Designing a minibinder against a hemerythrin family protein from Holophagaceae

Target sequence: MGLIEWSAALETGDARIDEQHRTLVKAFNDLEDALARRRGREAASRTLLFLVGYATEHFQMEEKLMDDAGFPDAARHKRFHHDLVVKLSALLTSYTQGSATLNPDVMGFLEGWLVEHILGEDQRLAQFLRAH

Starting binder sequence: DEEEEEEEEILKELESILKKAERKIEKKKKGKEEALILMLKTFAKVFRMAKENGIDIEKLVDKMLKIVTKVIKLLQ

Structure prediction before any mutation:
């Protein structure tokens, strides 16, 4: 389980999207760091809350961009957003309550999702925005 | 001092937004999914406004965690 290092490979070319992606990567890395340093459930819950909040704000911005530009794959992209936000909010509530853990499998899921979103779905959106 | 007063007024507005959401969640007439959605939309709004106004989001996190606790209560 490791930190996501920002690099040019993660850039979509859309400044708005890239700025928020940097914020999301930082929020993920802060959560990983809090867990690695054993800063406790309260500190990790605060960091997880930041990740959930930034992700929700980011998705709202992307969905507005998709709607304004007429992105043809918007419905599927919004479904990806909705599914993750539901999972993140459930994780936030369960972890804060003490009924869930942030084990390596959960952190791997979050990392995998974030990287796939940046390198896959949002690359397609950014490419469409540049062309249209 | 004038800058400090403006920041304080904006912070009070953000706290009011969170308080209104908390009260809506407490009414127990909302379904579980509706409460989660209200929480998430409220948080997104607060994050955006804090960023736009240079407000340190750390000042609001305890109030946001209180809302999380209220949602946990509804999910049980």

All structures and outcomes here come from a structural model, so they are plausible predictions that no measurement has checked.

Problem: The starting binder is the first baseline. How does it respond to K51→N/L65→M, in its second and third helices?

Solution: Predicted affinity is far lower. In the baseline, K51 forms a salt bridge with target E19 and L65 rests against target L49. Asparagine removes the charge and methionine is more flexible than leucine. The model cannot place the variant reliably, and either mutation could be responsible.

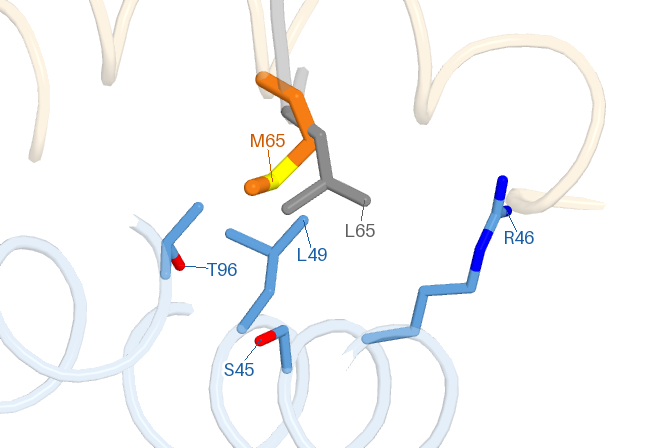
L65→M near target S45, R46, L49 and T96, with the old side chain in gray, the new one in orange and target residues in blue. In every panel, a dashed line is a polar contact in that particular model; the discussion ignores those that don't recur across predictions.

Problem: What does M64→A do in the binder's third helix?

Solution: The variant ranks far worse, and its position on the target becomes uncertain. M64 lies against target L49, and alanine is probably too short to preserve that hydrophobic contact.

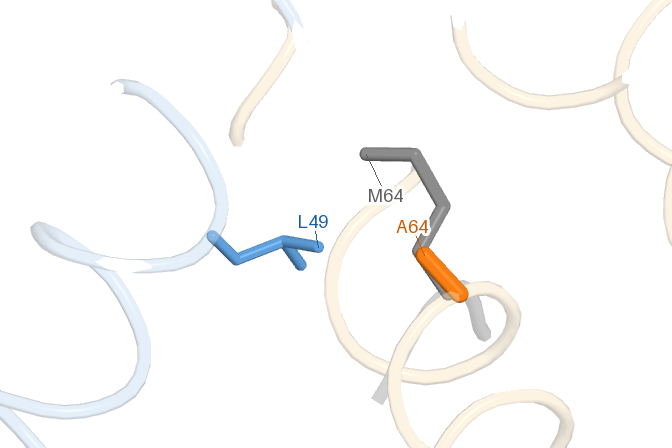
M64→A beside target L49.

Problem: How does the binder fare with E58→M, in the same helix?

Solution: The predicted effect is strongly negative, with no dependable bound structure. E58 pairs with target R46 and touches target F50. Methionine cannot form the salt bridge, though that alone need not explain so large a drop.

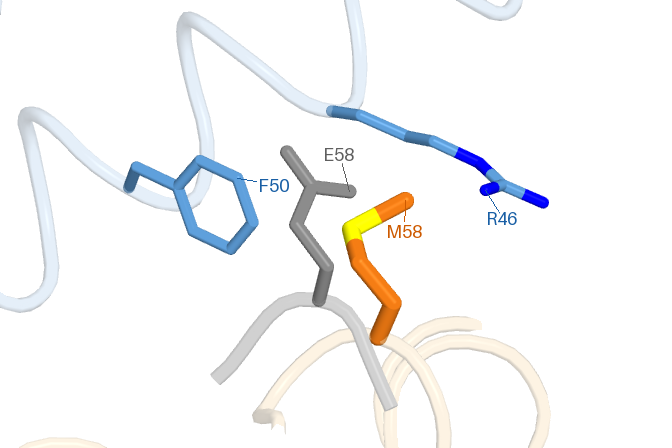
E58→M with target R46 and F50.

Problem: What follows from A44→G/R48→E in the binder's second helix?

Solution: This is expected to be a much weaker binder, and the model finds no convincing placement. A44 sits against target T56 and E57, while R48 lies along target E57 and hydrogen-bonds to target Q60. Glycine may loosen the helix and glutamate may repel E57, but the step cannot separate these effects.

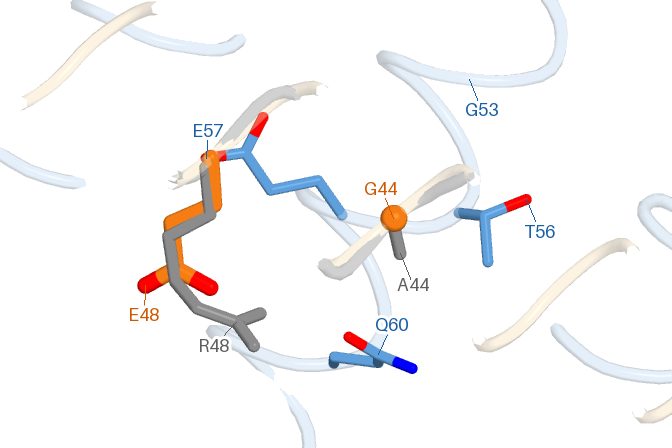
A44→G/R48→E laid onto the earlier design's pose, with target G53, T56, E57 and Q60.

Problem: What about R48→G alone?

Solution: It ranks far lower, again without a reliable complex. Glycine has no side chain to reach target E57 or Q60, and it is a poor helix former. Either could account for the result.

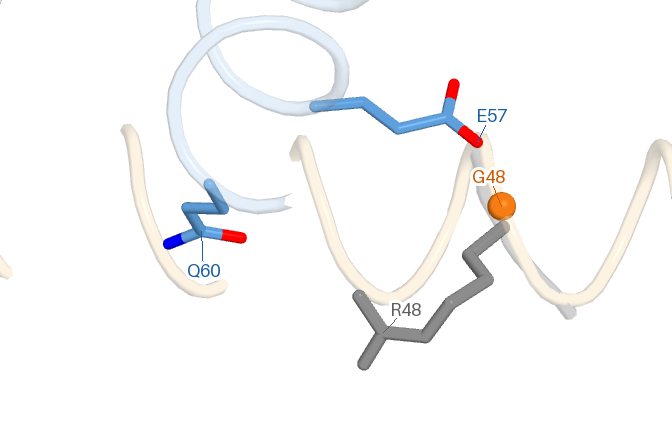
R48→G near target E57 and Q60.

Problem: How does I72→A, near the end of the binder's third helix, compare?

Solution: Predicted affinity is much higher, and this becomes the baseline. I72 touches target T93, T96 and Q97, whereas alanine keeps only T93 and Q97. Elsewhere, binder K51 gains a salt bridge with target E57, and binder L65 reaches target S45. A smaller side chain may let the helix settle better against this polar patch.

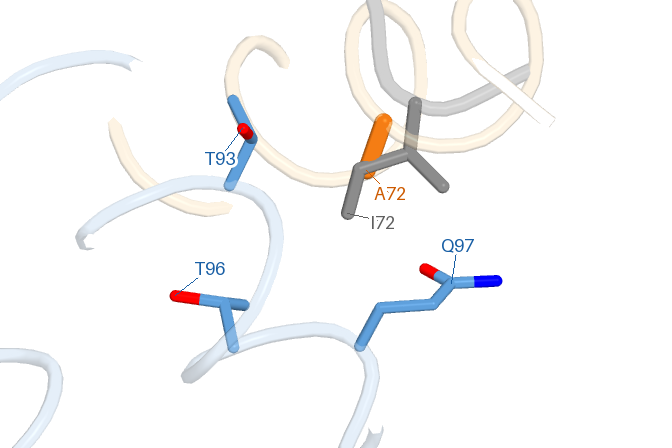
I72→A with target T93, T96 and Q97.

Problem: One turn back along that helix, what does V68→A do?

Solution: The variant ranks far worse. Valine contacts target L92, T93 and T96, but alanine reaches only L92. Binder F43 and L75 lose their contacts with target L49 and T93, the K51 salt bridge disappears, and binder D62 approaches the like-charged target E42. Although binder M39 gains T93, valine's bulk seems necessary to seat the helix.

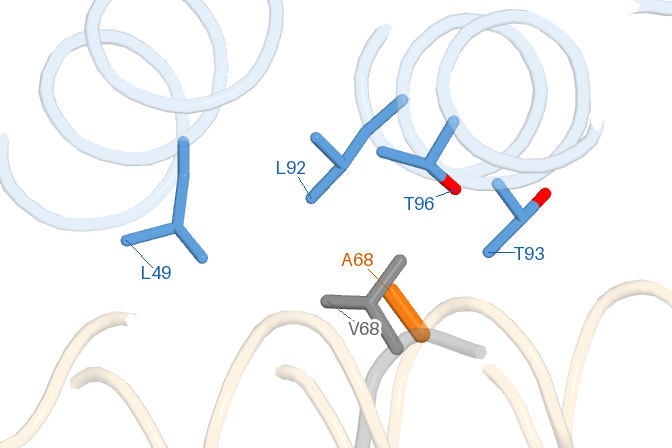
V68→A among target L49, L92, T93 and T96.

Problem: What is the effect of A44→V/R48→A on the binder?

Solution: The predicted effect is strongly negative, leaving the binding arrangement unresolved. Valine may crowd target T56, where A44 fits, and alanine cannot reproduce R48's reach to target E57. Every replacement of R48 has fared badly, which suggests that the arginine matters and leaves valine's role unknown.

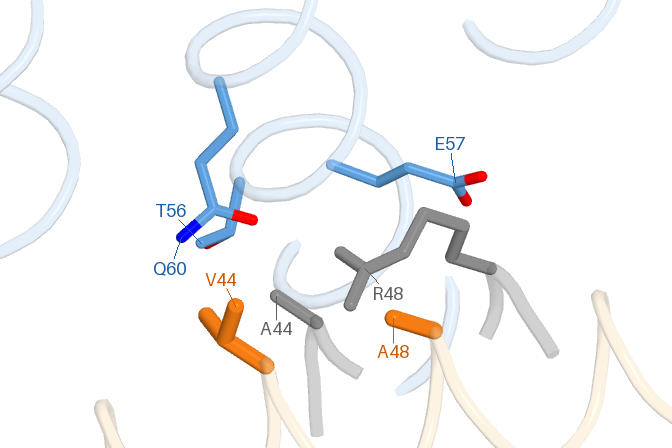
A44→V/R48→A near target T56, E57 and Q60.

Problem: How does F47→E/K51→N play out in the binder's second helix?

Solution: Predicted affinity falls sharply, and the model cannot settle on a complex. F47 nestles among target L49, F50, G53 and Y54, a largely nonpolar surface poorly suited to glutamate. Asparagine also gives up K51's salt bridge with target E57, so the loss cannot be assigned to one mutation.

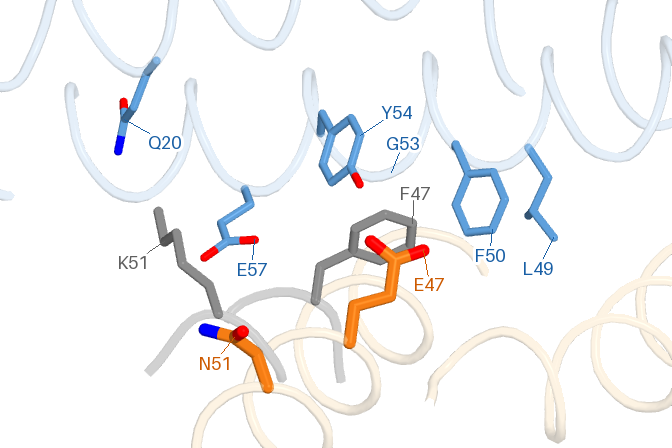
F47→E/K51→N with target Q20, L49, F50, G53, Y54 and E57.

Problem: What happens with E58→R/V61→G in the binder's third helix?

Solution: The ranking is about the same, and the baseline stays. R58 keeps target F50 but loses the salt bridge to target R46, and G61 only grazes these residues, which valine covered. Binder R48 also leaves target E57. New contacts from binder F47 to target E57 and binder V68 to target L49 may compensate.

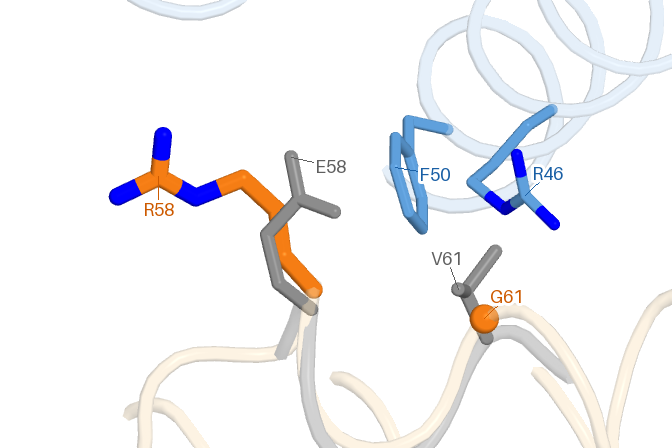
E58→R/V61→G beside target R46 and F50.

Problem: What do K12→R/S16→E do in the binder's first helix?

Solution: Predicted affinity is essentially unchanged, so neither is kept. These positions make no lasting contact with the target before or after, which probably explains the indifference.

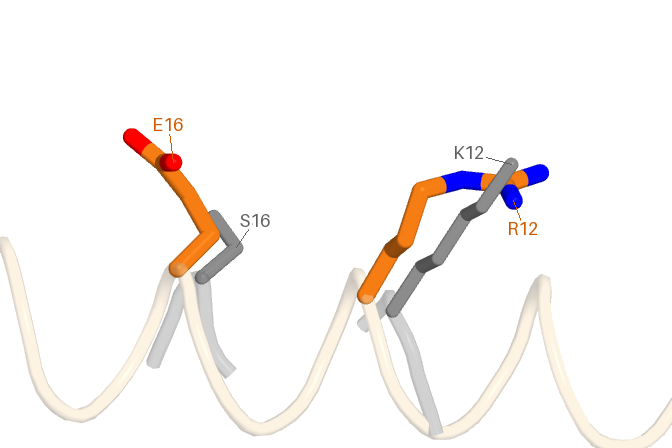
K12→R/S16→E, with no target residue close enough to draw.

Problem: How does the binder respond to L40→M in its second helix?

Solution: It ranks higher and becomes the baseline. Methionine retains leucine's contacts with target V85 and S89 and adds target V52 and T56. Binder E33 now hydrogen-bonds to target H82 and touches target V86. These gains appear to outweigh the contacts lost by binder F43, K51 and L75, perhaps because a flexible side chain lets the helix adjust.

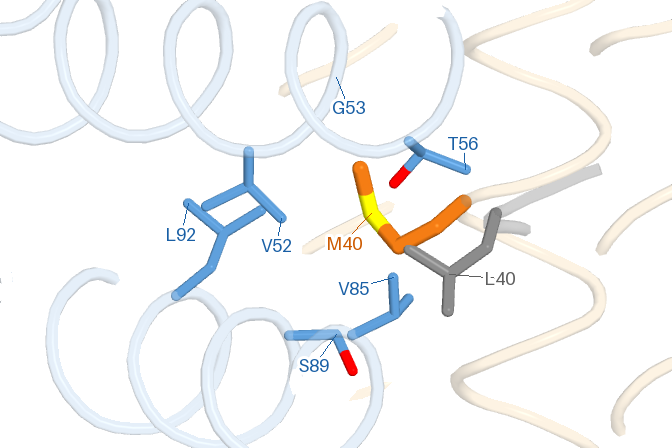
L40→M among target V52, G53, T56, V85, S89 and L92.

Problem: What comes of M40→A/I57→P, in the binder's second and third helices?

Solution: This is expected to be a stronger binder, and both mutations enter the baseline. A40 keeps only target T56, while P57 touches target F50 as isoleucine did. Binder M39 gains target S89 and T93, and binder F43 regains target L49, although binder L65 and A72 lose some contacts. Alanine may let neighbors approach, and proline may suit the start of its helix, but neither is tested alone.

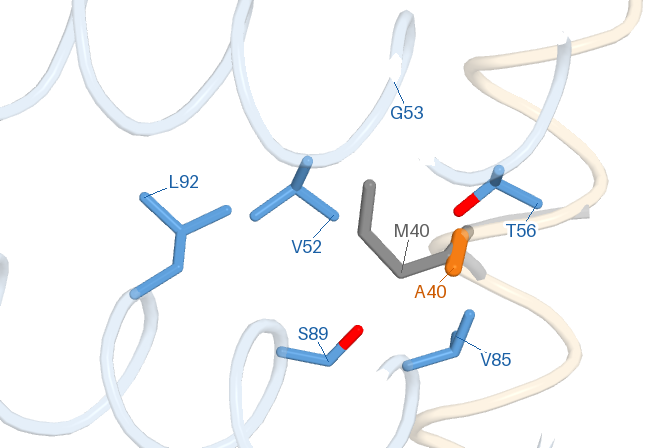
M40→A with target V52, G53, T56, V85, S89 and L92.

Problem: What does I37→V do in the binder's second helix?

Solution: The predicted effect is neutral, and it is not adopted. Isoleucine lies against target H82, V85 and V86, while the shorter valine just brushes H82 and V86. Close packing here seems dispensable.

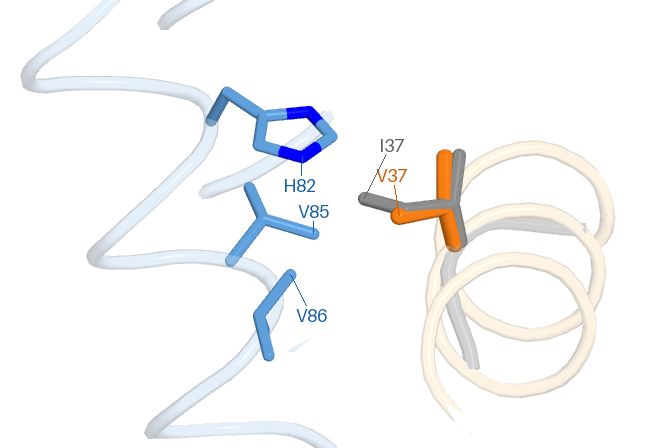
I37→V near target H82, V85 and V86.

Problem: How does D62→L fare in the binder's third helix?

Solution: It ranks level with the baseline, which stands. Leucine drops the salt bridge to target R46 and finds no steady partner, and binder V61 loses target F50. Binder E58 may supply enough pairing for R46.

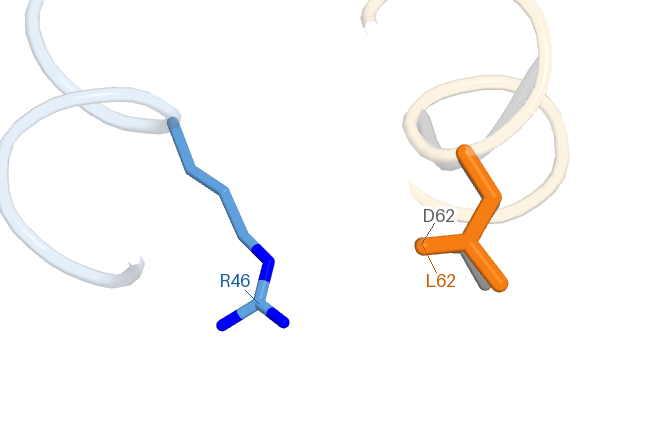
D62→L beside target R46.

Problem: What about combining I37→V/E58→H in the binder?

Solution: Predicted affinity hardly moves, and the pair is not kept. V37 again only skims target H82 and V86. H58 stays against target F50 without the salt bridge to target R46, which binder L65 now touches.

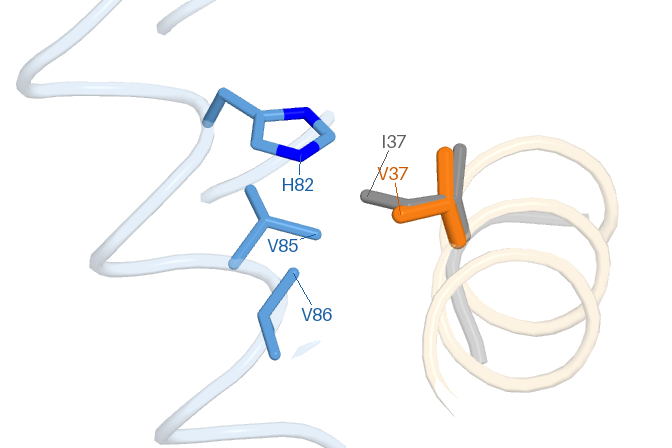
I37→V with target H82, V85 and V86.

Problem: And E58→H by itself?

Solution: It too ranks about the same, leaving the baseline in place. H58 keeps target F50 and loses the bridge to target R46, while binder L65 gains R46 and binder A72 gains target T93. This bridge therefore looks optional here. The contacts do not explain why E58→M fares so badly in the starting design.

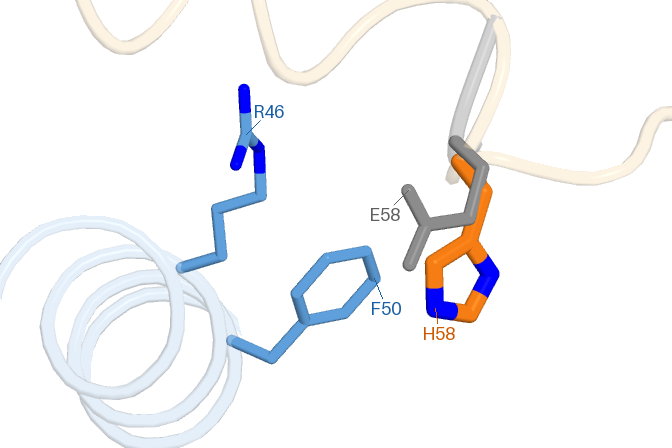
E58→H near target R46 and F50.

Problem: What results from D1→S/L65→Y, at the binder's N terminus and in its third helix?

Solution: Predicted affinity is similar, and neither is carried forward. Position 1 has no steady target contact either way. Tyrosine keeps leucine's contact with target L49, adds target S45, R46 and T96, and hydrogen-bonds to S45 and the R46 backbone. Binder D62 loses its salt bridge to R46, possibly offsetting those gains.

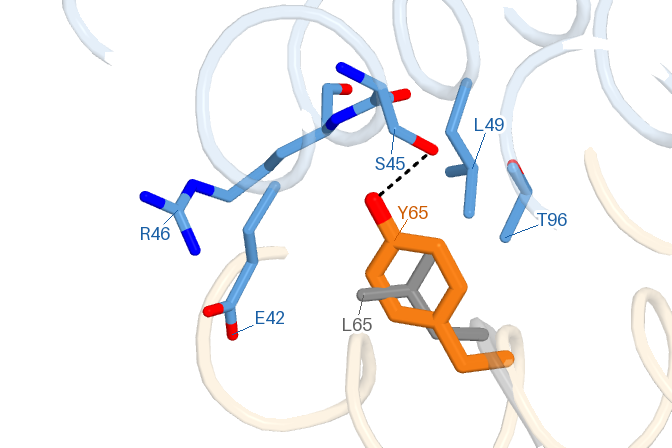
L65→Y with target E42, S45, R46, L49 and T96.

The best design is the baseline reached with M40→A/I57→P. Relative to the start it carries L40→A/I57→P/I72→A, ranks far better, and has a confidently modelled interface.

Final binder sequence: DEEEEEEEEILKELESILKKAERKIEKKKKGKEEALILMAKTFAKVFRMAKENGIDPEKLVDKMLKIVTKVAKLLQ

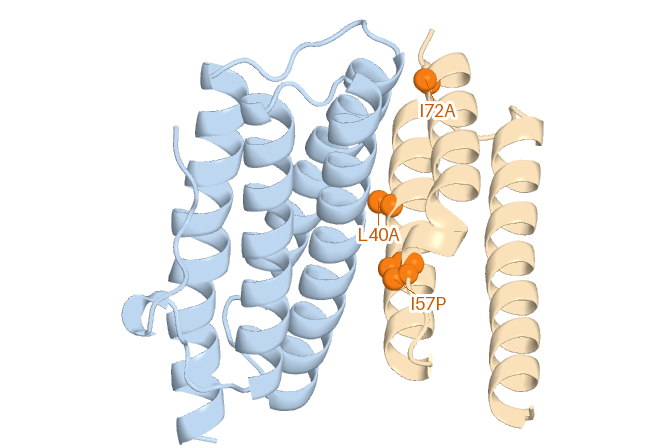
The final complex, with the target in pale blue, the binder in pale orange and side chains that differ from the start as orange spheres.

The predictions favor a binder whose second and third helices cover the target's nonpolar patch around L49, F50 and Y54. Binder F43, F47 and M64 supply large hydrophobic side chains there, while binder V68 provides moderate bulk against target L92, T93 and T96. Beside target E57, the favored binder residues are the positively charged R48 and K51, although K51 is never changed alone. Alanine is favored at binder 72, facing target Q97, and features in the best design at binder 40 and 44, facing target T56, together with proline at binder 57.

In the later baselines, either salt bridge to target R46 can be given up, and reduced contact at binder 37 or a bulkier side chain at binder 65 makes little predicted difference. The predictions argue against shrinking binder M64 or V68, replacing binder R48, putting methionine at binder 58 in the starting design, or combining a charge at binder 47 with the loss of K51.